Target, a DUF5817 domain-containing protein from Methanosarcinaceae (possibly a single domain of it): MYYVFVCPSCQKHAQLWQPGAKTVGCQSCNAKIQTNSLRVFGPFETHAEAVEKRSAVQAELSQLPGSFSQQGLSVPAEKEVQMKPPKAKKPQQIILDVLKEKGTMIVGDCEYYCFERGVDNETFQKILTKLIEAGEVYRPDKGLIALVP

Starting design, a 75-residue minibinder: SIREELRRAAEEARIVARRVRGSKNSRIKMYLYFLRNHINALDEYGDEISEMTARILRSDFEKLIEEIEKVLASQ

Computed backbone of the complex, before any changes:
Amino acid sequence: MYYVFVCPSCQKHAQLWQPGAKTVGCQSCNAKIQTNSLRVFGPFETHAEAVEKRSAVQAELSQLPGSFSQQGLSVPAEKEVQMKPPKAKKPQQIILDVLKEKGTMIVGDCEYYCFERGVDNETFQKILTKLIEAGEVYRPDKGLIALVP
Amino acid sequence: SIREELRRAAEEARIVARRVRGSKNSRIKMYLYFLRNHINALDEYGDEISEMTARILRSDFEKLIEEIEKVLASQ
Repeated sequence: MYYVFVCPSCQKHAQLWQPGAKTVGCQSCNAKIQTNSLRVFGPFETHAEAVEKRSAVQAELSQLPGSFSQQGLSVPAEKEVQMKPPKAKKPQQIILDVLKEKGTMIVGDCEYYCFERGVDNETFQKILTKLIEAGEVYRPDKGLIALVP
Repeated sequence: SIREELRRAAEEARIVARRVRGSKNSRIKMYLYFLRNHINALDEYGDEISEMTARILRSDFEKLIEEIEKVLASQ
């Protein structure tokens, strides 16, 4: 029997698996994963079925923003297509545009809107910090952000 | 008392969030995500926020609840 899992460490790589060892290595990030609590798709009777499922899961992972993929969140397809033109906008410009359009907001809400526009959560936090340090964004209160007027 | 109004809005938001938990409607899922963001912000910063921030959060809770109720009413 064949199975497919998504690496719980990097959450970006789908991999074929067969039960046997107590650990398995992620082929992408090299994390050592305990198999006793591993969440898997399957069983698949044939290698070909498992390969097909792995490819489908990997395609879905390539479309999902980082940490939200674990919640089973369904992102509208038109939003993903519209928001992901290559090299259309830099992450800092995306953050500034969201704040310009929507005004003062909770950091988590801004992170969500930017994620919809192709800015992963880690990049968002790094760039937000730089924008605050540069004086383009400020915190009118704890948990809130806004454009500097 | 805007802080009392905010606490009551947040309590209503918690009730609404429990009522719609597990919904398959994509708009309700989105509104629930924002409700949880606001609830978490209160849990983390509630003692440290200004009255201006409390007005913003209270208004956001009220809008989110209203939007959820509109979707529920259209079903």

The site combined a helical stretch of the target, carrying G108, D109, Y112 and Y113, with the loop residues I106, D141, K142, G143 and L144. On the binder's second helix, Y33 lay against target Y112, and F34 against target D109, Y112 and Y113. Binder N37 touched target G108 and hydrogen-bonded to D109. Further along that helix, H38 met target I106, Y45 met target K142 and G143, and E48 formed a salt bridge with the same lysine. Binder S50, in the following loop, and T53, on the third helix, both hydrogen-bonded to target D141, while binder L57 rested on target I106.

All structures and outcomes were computed, so every gain or loss in binding is a prediction and not a measurement. Each candidate was built on the best design at that point, called the baseline, and compared with it.

The first candidate combined Y33→D, F34→I and Y45→H in the binder, and ranked lower. It removed both aromatic rings from target Y112 and altered the one beside target K142 and G143. Lost packing, or a new carboxylate near target D109, could have been responsible, but the complex was not modelled reliably and the three effects could not be separated.

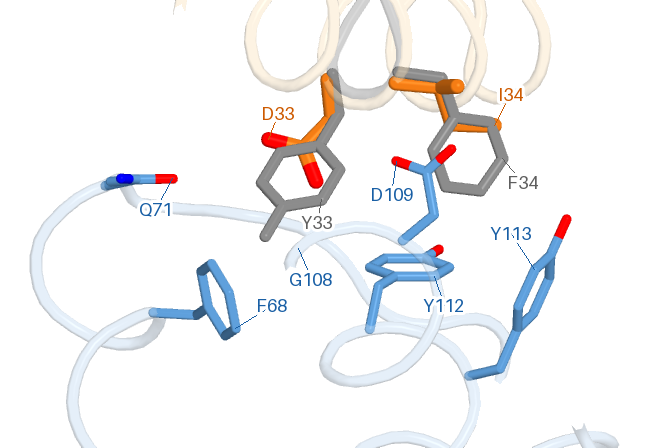
Binder Y33→D and F34→I are overlaid on the baseline pose near target D109, Y112 and Y113, with old side chains in gray, new ones in orange and target residues in blue. Throughout, dashed lines are the polar contacts of just the one model drawn; the text follows the consensus of the predictions, so the two can differ.

H38→S gave a predicted loss. The histidine had rested against target I106, and serine was probably too small and polar to cover that hydrophobic side chain, although its own placement was uncertain.

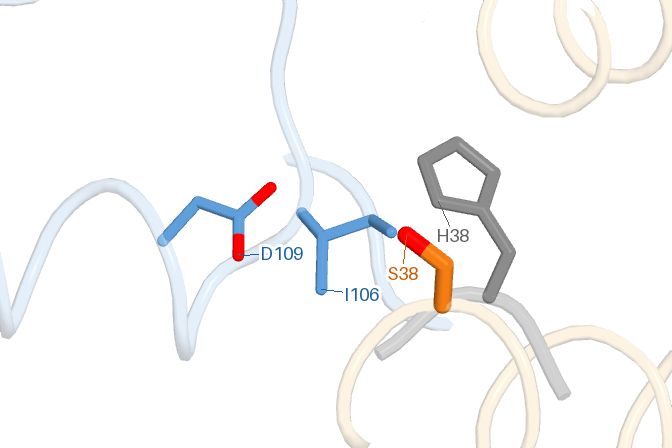
Binder H38→S is shown with target I106 and D109.

N37→W was predicted to be deleterious. Asparagine had fitted close to target G108 while hydrogen-bonding to D109. No dependable structure emerged, but a bulky indole would be unlikely to preserve that bond in the space used by a short amide.

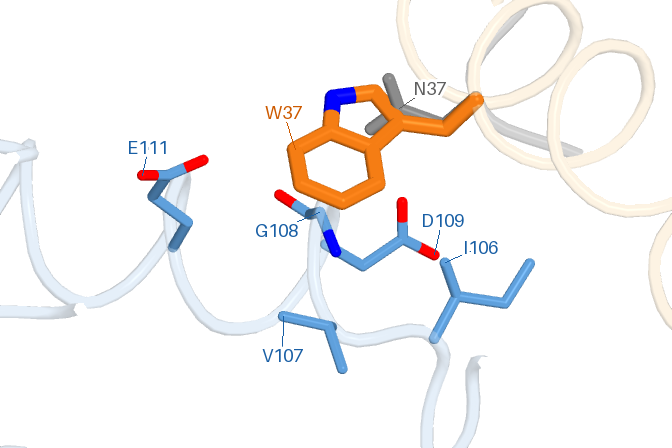
Binder N37→W is superimposed on the baseline pose beside target G108, D109 and E111.

The candidate carrying T53→K ranked lower. Threonine had hydrogen-bonded to target D141 and touched both D141 and L144. Lysine could in principle pair with the aspartate, but its contacts were unresolved. The result suggested that a compact hydrogen-bonding group mattered more here than an opposite charge.

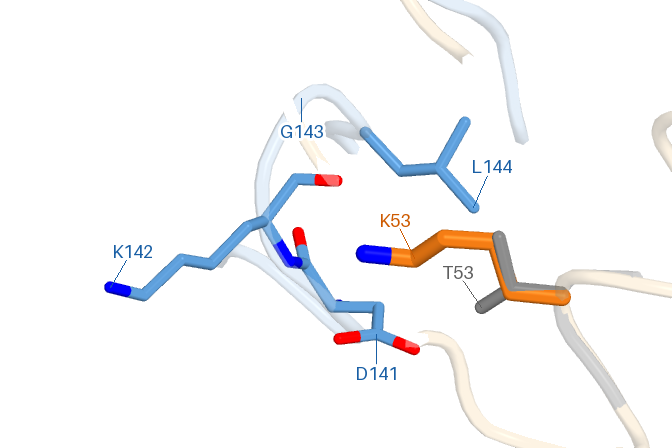
Binder T53→K is overlaid on the baseline pose at target D141, K142, G143 and L144.

F34→R was predicted to be neutral and was not adopted. Phenylalanine had lain against target D109, Y112 and Y113. Arginine can stack on tyrosine rings and pair with aspartate, which might have offset the loss of the phenyl ring, though the model was too uncertain to show either interaction.

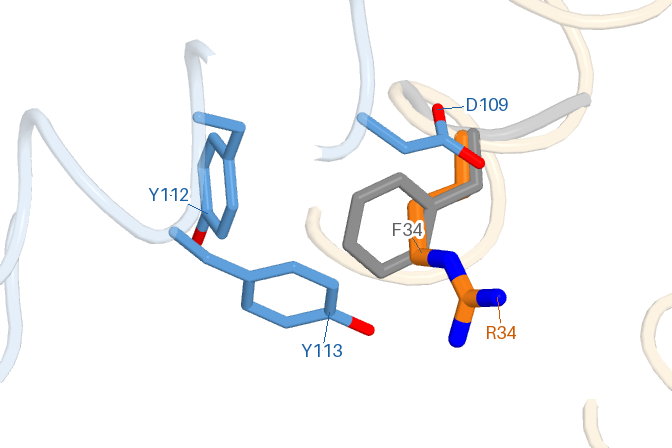
Binder F34→R is placed on the baseline pose among target D109, Y112 and Y113.

M30→I left the ranking about the same, and methionine was retained. It had only grazed target Y112, so there was presumably little to lose. The isoleucine's contacts could not be established.

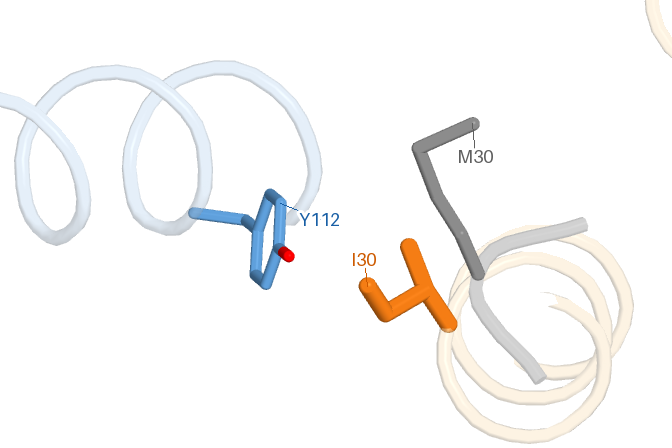
Binder M30→I appears beside target Y112.

Together, Y33→F, F34→D and I56→F produced a predicted loss. Position 33 kept a ring but lost its hydroxyl, and position 56, previously in marginal contact with target L144, became aromatic. At position 34, an acid replaced the ring next to target D109, Y112 and Y113. Charge repulsion was a plausible cause, but neither a trustworthy structure nor a separate test confirmed it.

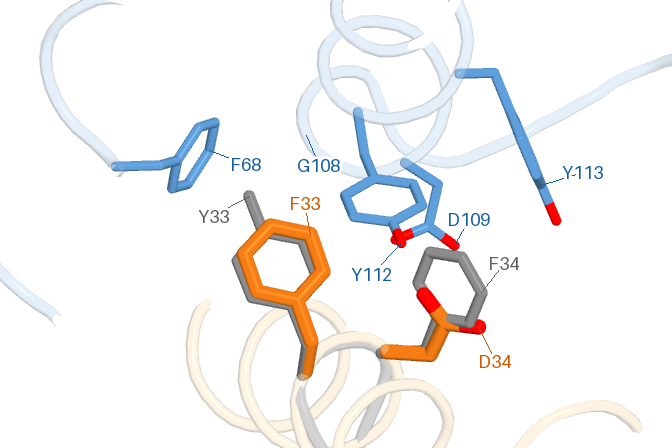
Binder Y33→F and F34→D are overlaid on the baseline pose near target D109, Y112 and Y113.

With H38→Q, the design was predicted to bind more weakly. Glutamine is close to histidine in size, but its flexible, polar end may have offered target I106 a poorer packing surface than the ring had. The new arrangement remained undetermined.

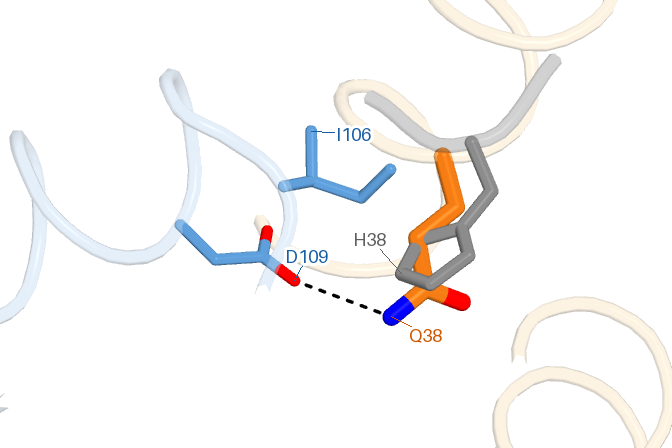
Binder H38→Q is drawn with target I106 and D109.

F34→G ranked lower. Glycine removed the entire side chain that had met target D109, Y112 and Y113, and it also tends to destabilize helices. The candidate could not be placed with confidence, but alongside the neutral arginine result it suggested that this position needed a substantial, helix-compatible side chain, not necessarily an aromatic one.

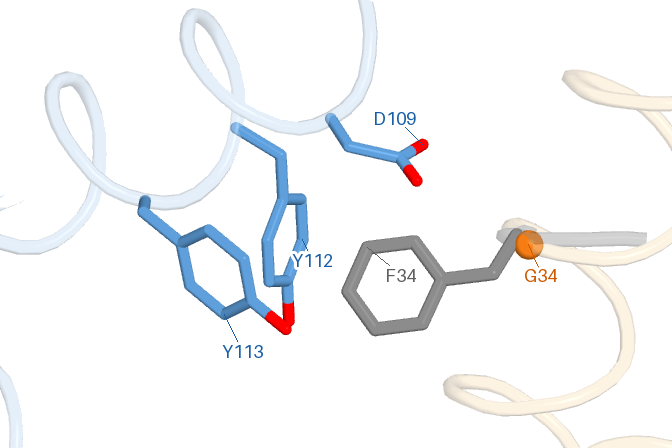
Binder F34→G is superimposed on the baseline pose by target D109, Y112 and Y113.

The combination K29→R, I56→W and K63→R gave a predicted gain and became the baseline. Where isoleucine had only brushed target L144, tryptophan packed against both I106 and L144. The binder shifted, bringing its I49 onto target D141 and drawing its L57 back from target I106. Positions 29 and 63 made no persistent contact with the target before or after. Broader hydrophobic coverage by the indole was therefore the likeliest explanation, although that change was not tested alone.

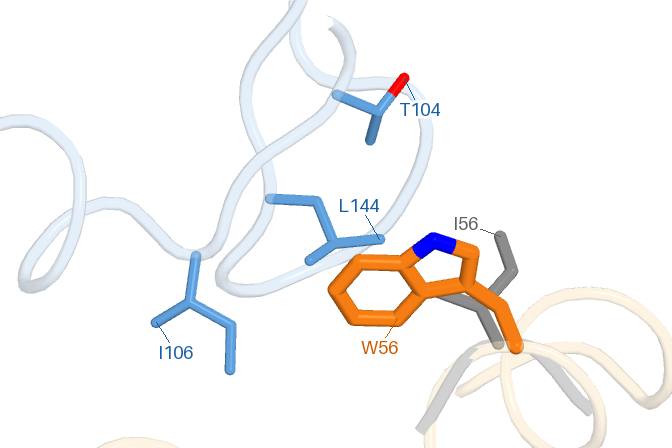
Binder I56→W is shown in an overlay with target T104, I106 and L144.

L32→M, R36→A and L57→N were jointly predicted to be deleterious. Binder L32 and R36 had no lasting contact with the target, and L57 now only skimmed target I106. With no reliable model of the candidate, the contacts did not explain the loss.

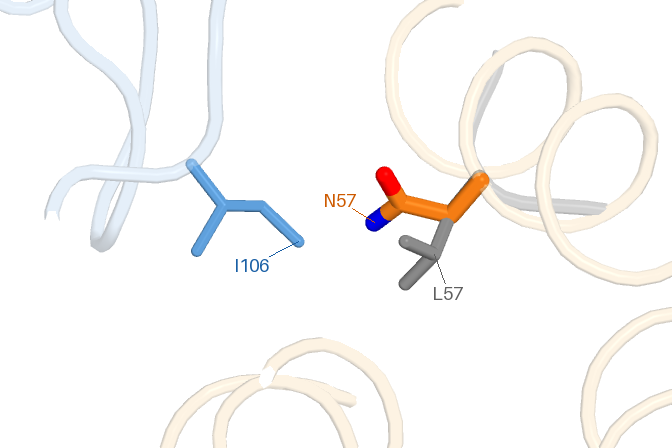
Binder L57→N is overlaid on the baseline pose next to target I106.

H38→T ranked higher and was carried forward. Threonine kept the contact with target I106, and the binder shifted again, so that its W56 also reached target M105. Unlike serine or glutamine, threonine holds a methyl group close to the backbone, which may have preserved nonpolar packing while allowing a closer fit. Those two alternatives had been tried before W56 was present, however, so the comparison was indirect.

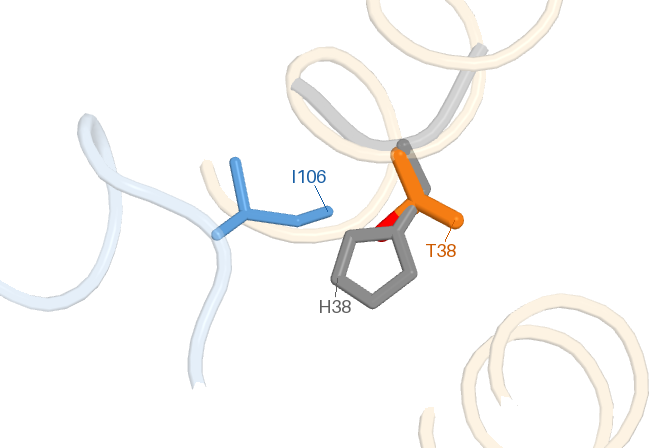
Binder H38→T is shown in an overlay with target I106.

A candidate with R27→I, F34→W and S50→F showed a large predicted loss. Binder S50 had made both backbone and side-chain hydrogen bonds with target D141, and phenylalanine has no hydroxyl to offer. Tryptophan at position 34 may also have crowded target D109, Y112 and Y113, whereas binder R27 had no stable contact to lose. The resulting pose was uncertain, and no single change could be blamed.

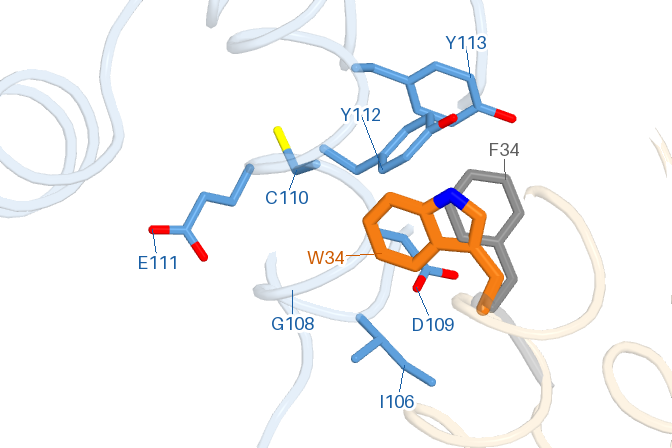
Binder F34→W is placed on the baseline pose near target D109, Y112, Y113 and their neighbors.

F34→L, T38→R and W56→K together ranked far lower. Binder W56 had by then spread across target T104, M105, I106 and L144, with binder T38 also on I106. Two long, charged side chains probably suited this largely nonpolar patch poorly, and leucine removed the ring facing the target's tyrosines. These effects were inferred without a dependable structure and could not be disentangled.

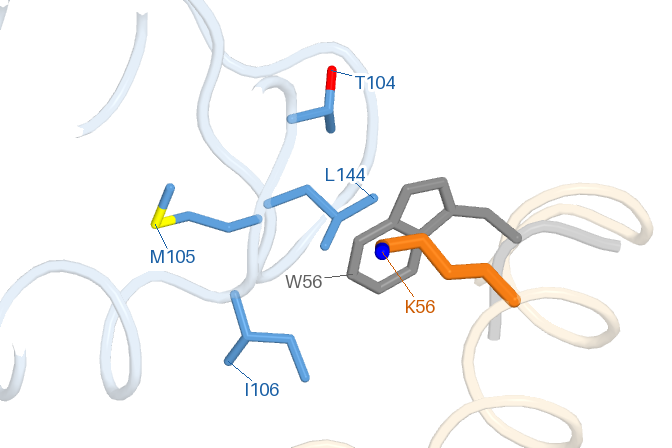
Binder W56→K appears with target T104, M105, I106 and L144.

With A41→I, the design was predicted to bind much more tightly, and it became the baseline. Alanine had scarcely reached target I106, whereas isoleucine packed against both I106 and G143. Binder Y45 gave up its own contact with target G143. The larger hydrophobic side chain appeared to fill an underused space between the two target loop segments.

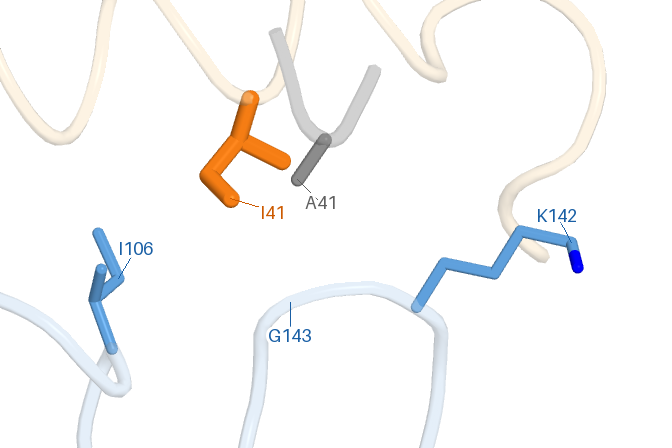
Binder A41→I is drawn with target I106, K142 and G143.

I41→D was predicted to be strongly deleterious. It replaced the hydrocarbon lying on target I106 and G143 with a short, charged group. Although the new contacts were unresolved, the cost of burying a carboxylate offered a likely reason, and the nearby target K142 evidently did not compensate.

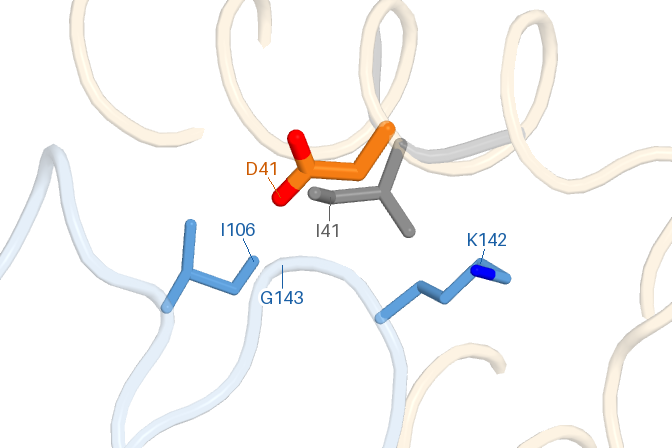
Binder I41→D is overlaid on the baseline pose at target I106, K142 and G143.

Combining Y33→R, N37→S and E48→H led to a large predicted loss. The changes removed the ring on target Y112, the amide bonded to target D109 and the acid paired with target K142. Any of these could have contributed, and the model did not establish whether the replacements found partners.

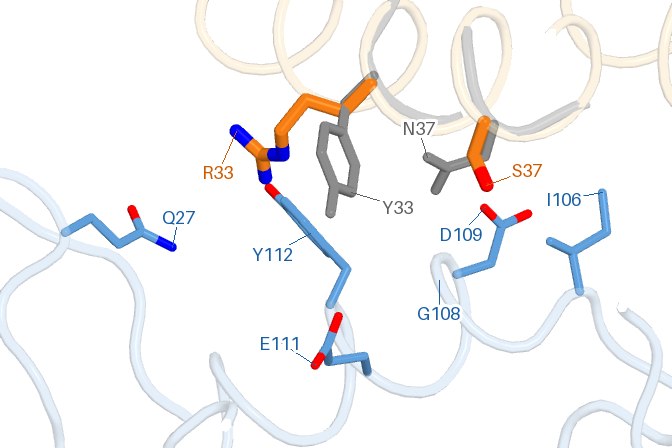
Binder Y33→R and N37→S are superimposed on the baseline pose near target G108, D109 and Y112.

The candidate with Y33→H, F34→Y and E48→Q ranked far lower. Positions 33 and 34, which had contacted target Y112, kept rings but became more polar, while glutamine lacked the charge for a salt bridge with target K142. No reliable pose was available to apportion the loss, but similar side-chain shapes were clearly not sufficient.

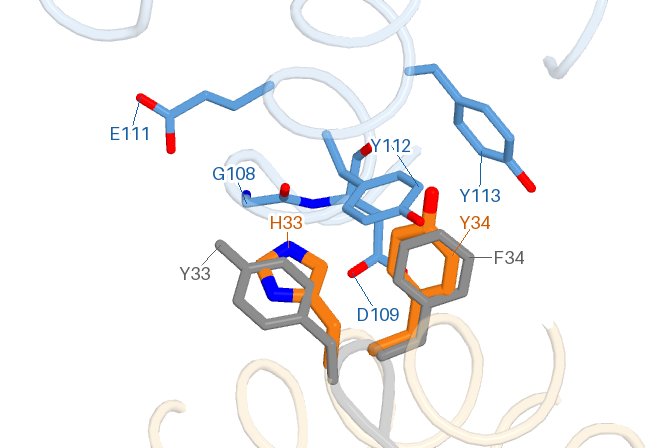
Binder Y33→H and F34→Y are overlaid on the baseline pose beside target D109, Y112 and Y113.

With E48→W alone, the design was predicted to bind much more weakly. Tryptophan still lay against target K142, as glutamate had, but the salt bridge was gone. This implied that charge pairing, more than simple contact, was the main contribution of position 48.

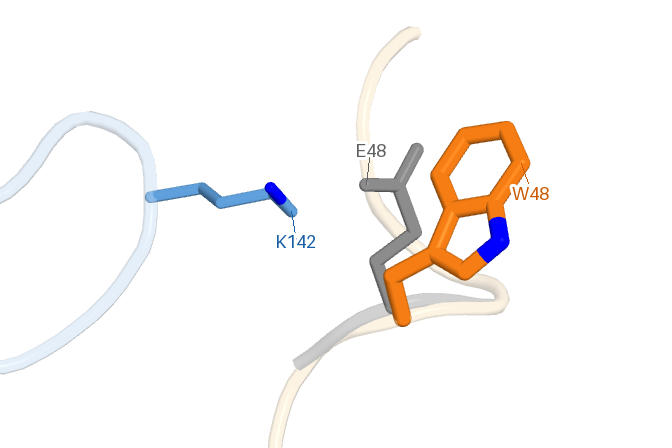
Binder E48→W is shown with target K142.

The best design overall carried K29→R, H38→T, A41→I, I56→W and K63→R, and ranked far higher than the start. Its sequence was: SIREELRRAAEEARIVARRVRGSKNSRIRMYLYFLRNTINILDEYGDEISEMTARWLRSDFERLIEEIEKVLASQ

Its interface was predicted with confidence. Binder T38, I41 and W56 converged on target I106, while the original hydrogen bonds to target D109 and D141 and the salt bridge to target K142 persisted. Binder R27 also lay against target H47 and V51, and binder M30 against target H47 and Y112. One possible liability was binder D60, which sat close to the like-charged target D109 and was never varied.

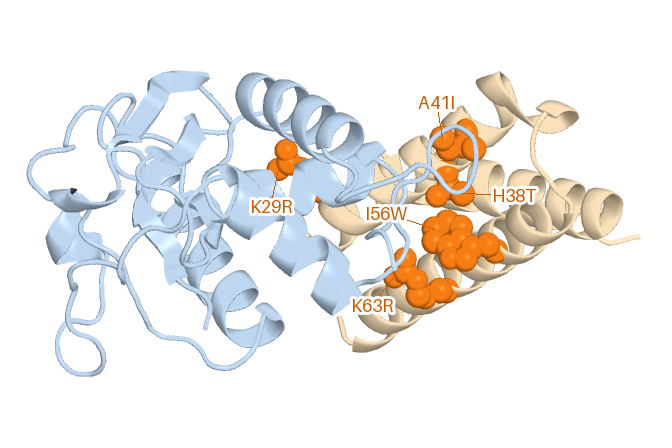
The whole final complex is shown with the target in pale blue, the binder in pale orange and the side chains that differ from the start as orange spheres.

Overall, the predictions favored a binder that covered the nonpolar surface around target I106, G143 and L144 while keeping its polar partners satisfied. The clearest preferences were for a branched hydrophobic residue, isoleucine, at binder position 41 and for an acid at position 48 to pair with target K142. Compact threonine was favored at position 38, as was a broad tryptophan at position 56, though the latter was supported only by combined changes. Opposite the target's tyrosines, position 34 called for a substantial side chain, with phenylalanine and arginine ranking alike, and Y33 was best retained on the more limited evidence of combined changes. Short hydrogen-bonding residues suited the target's aspartates, with binder N37 serving D109, and binder T53 and probably S50 serving D141. The predictions argued against an acid at position 41, serine or glutamine at 38, glycine at 34, bulky or long replacements at 37 and 53, and trading the salt bridge at 48 for packing alone.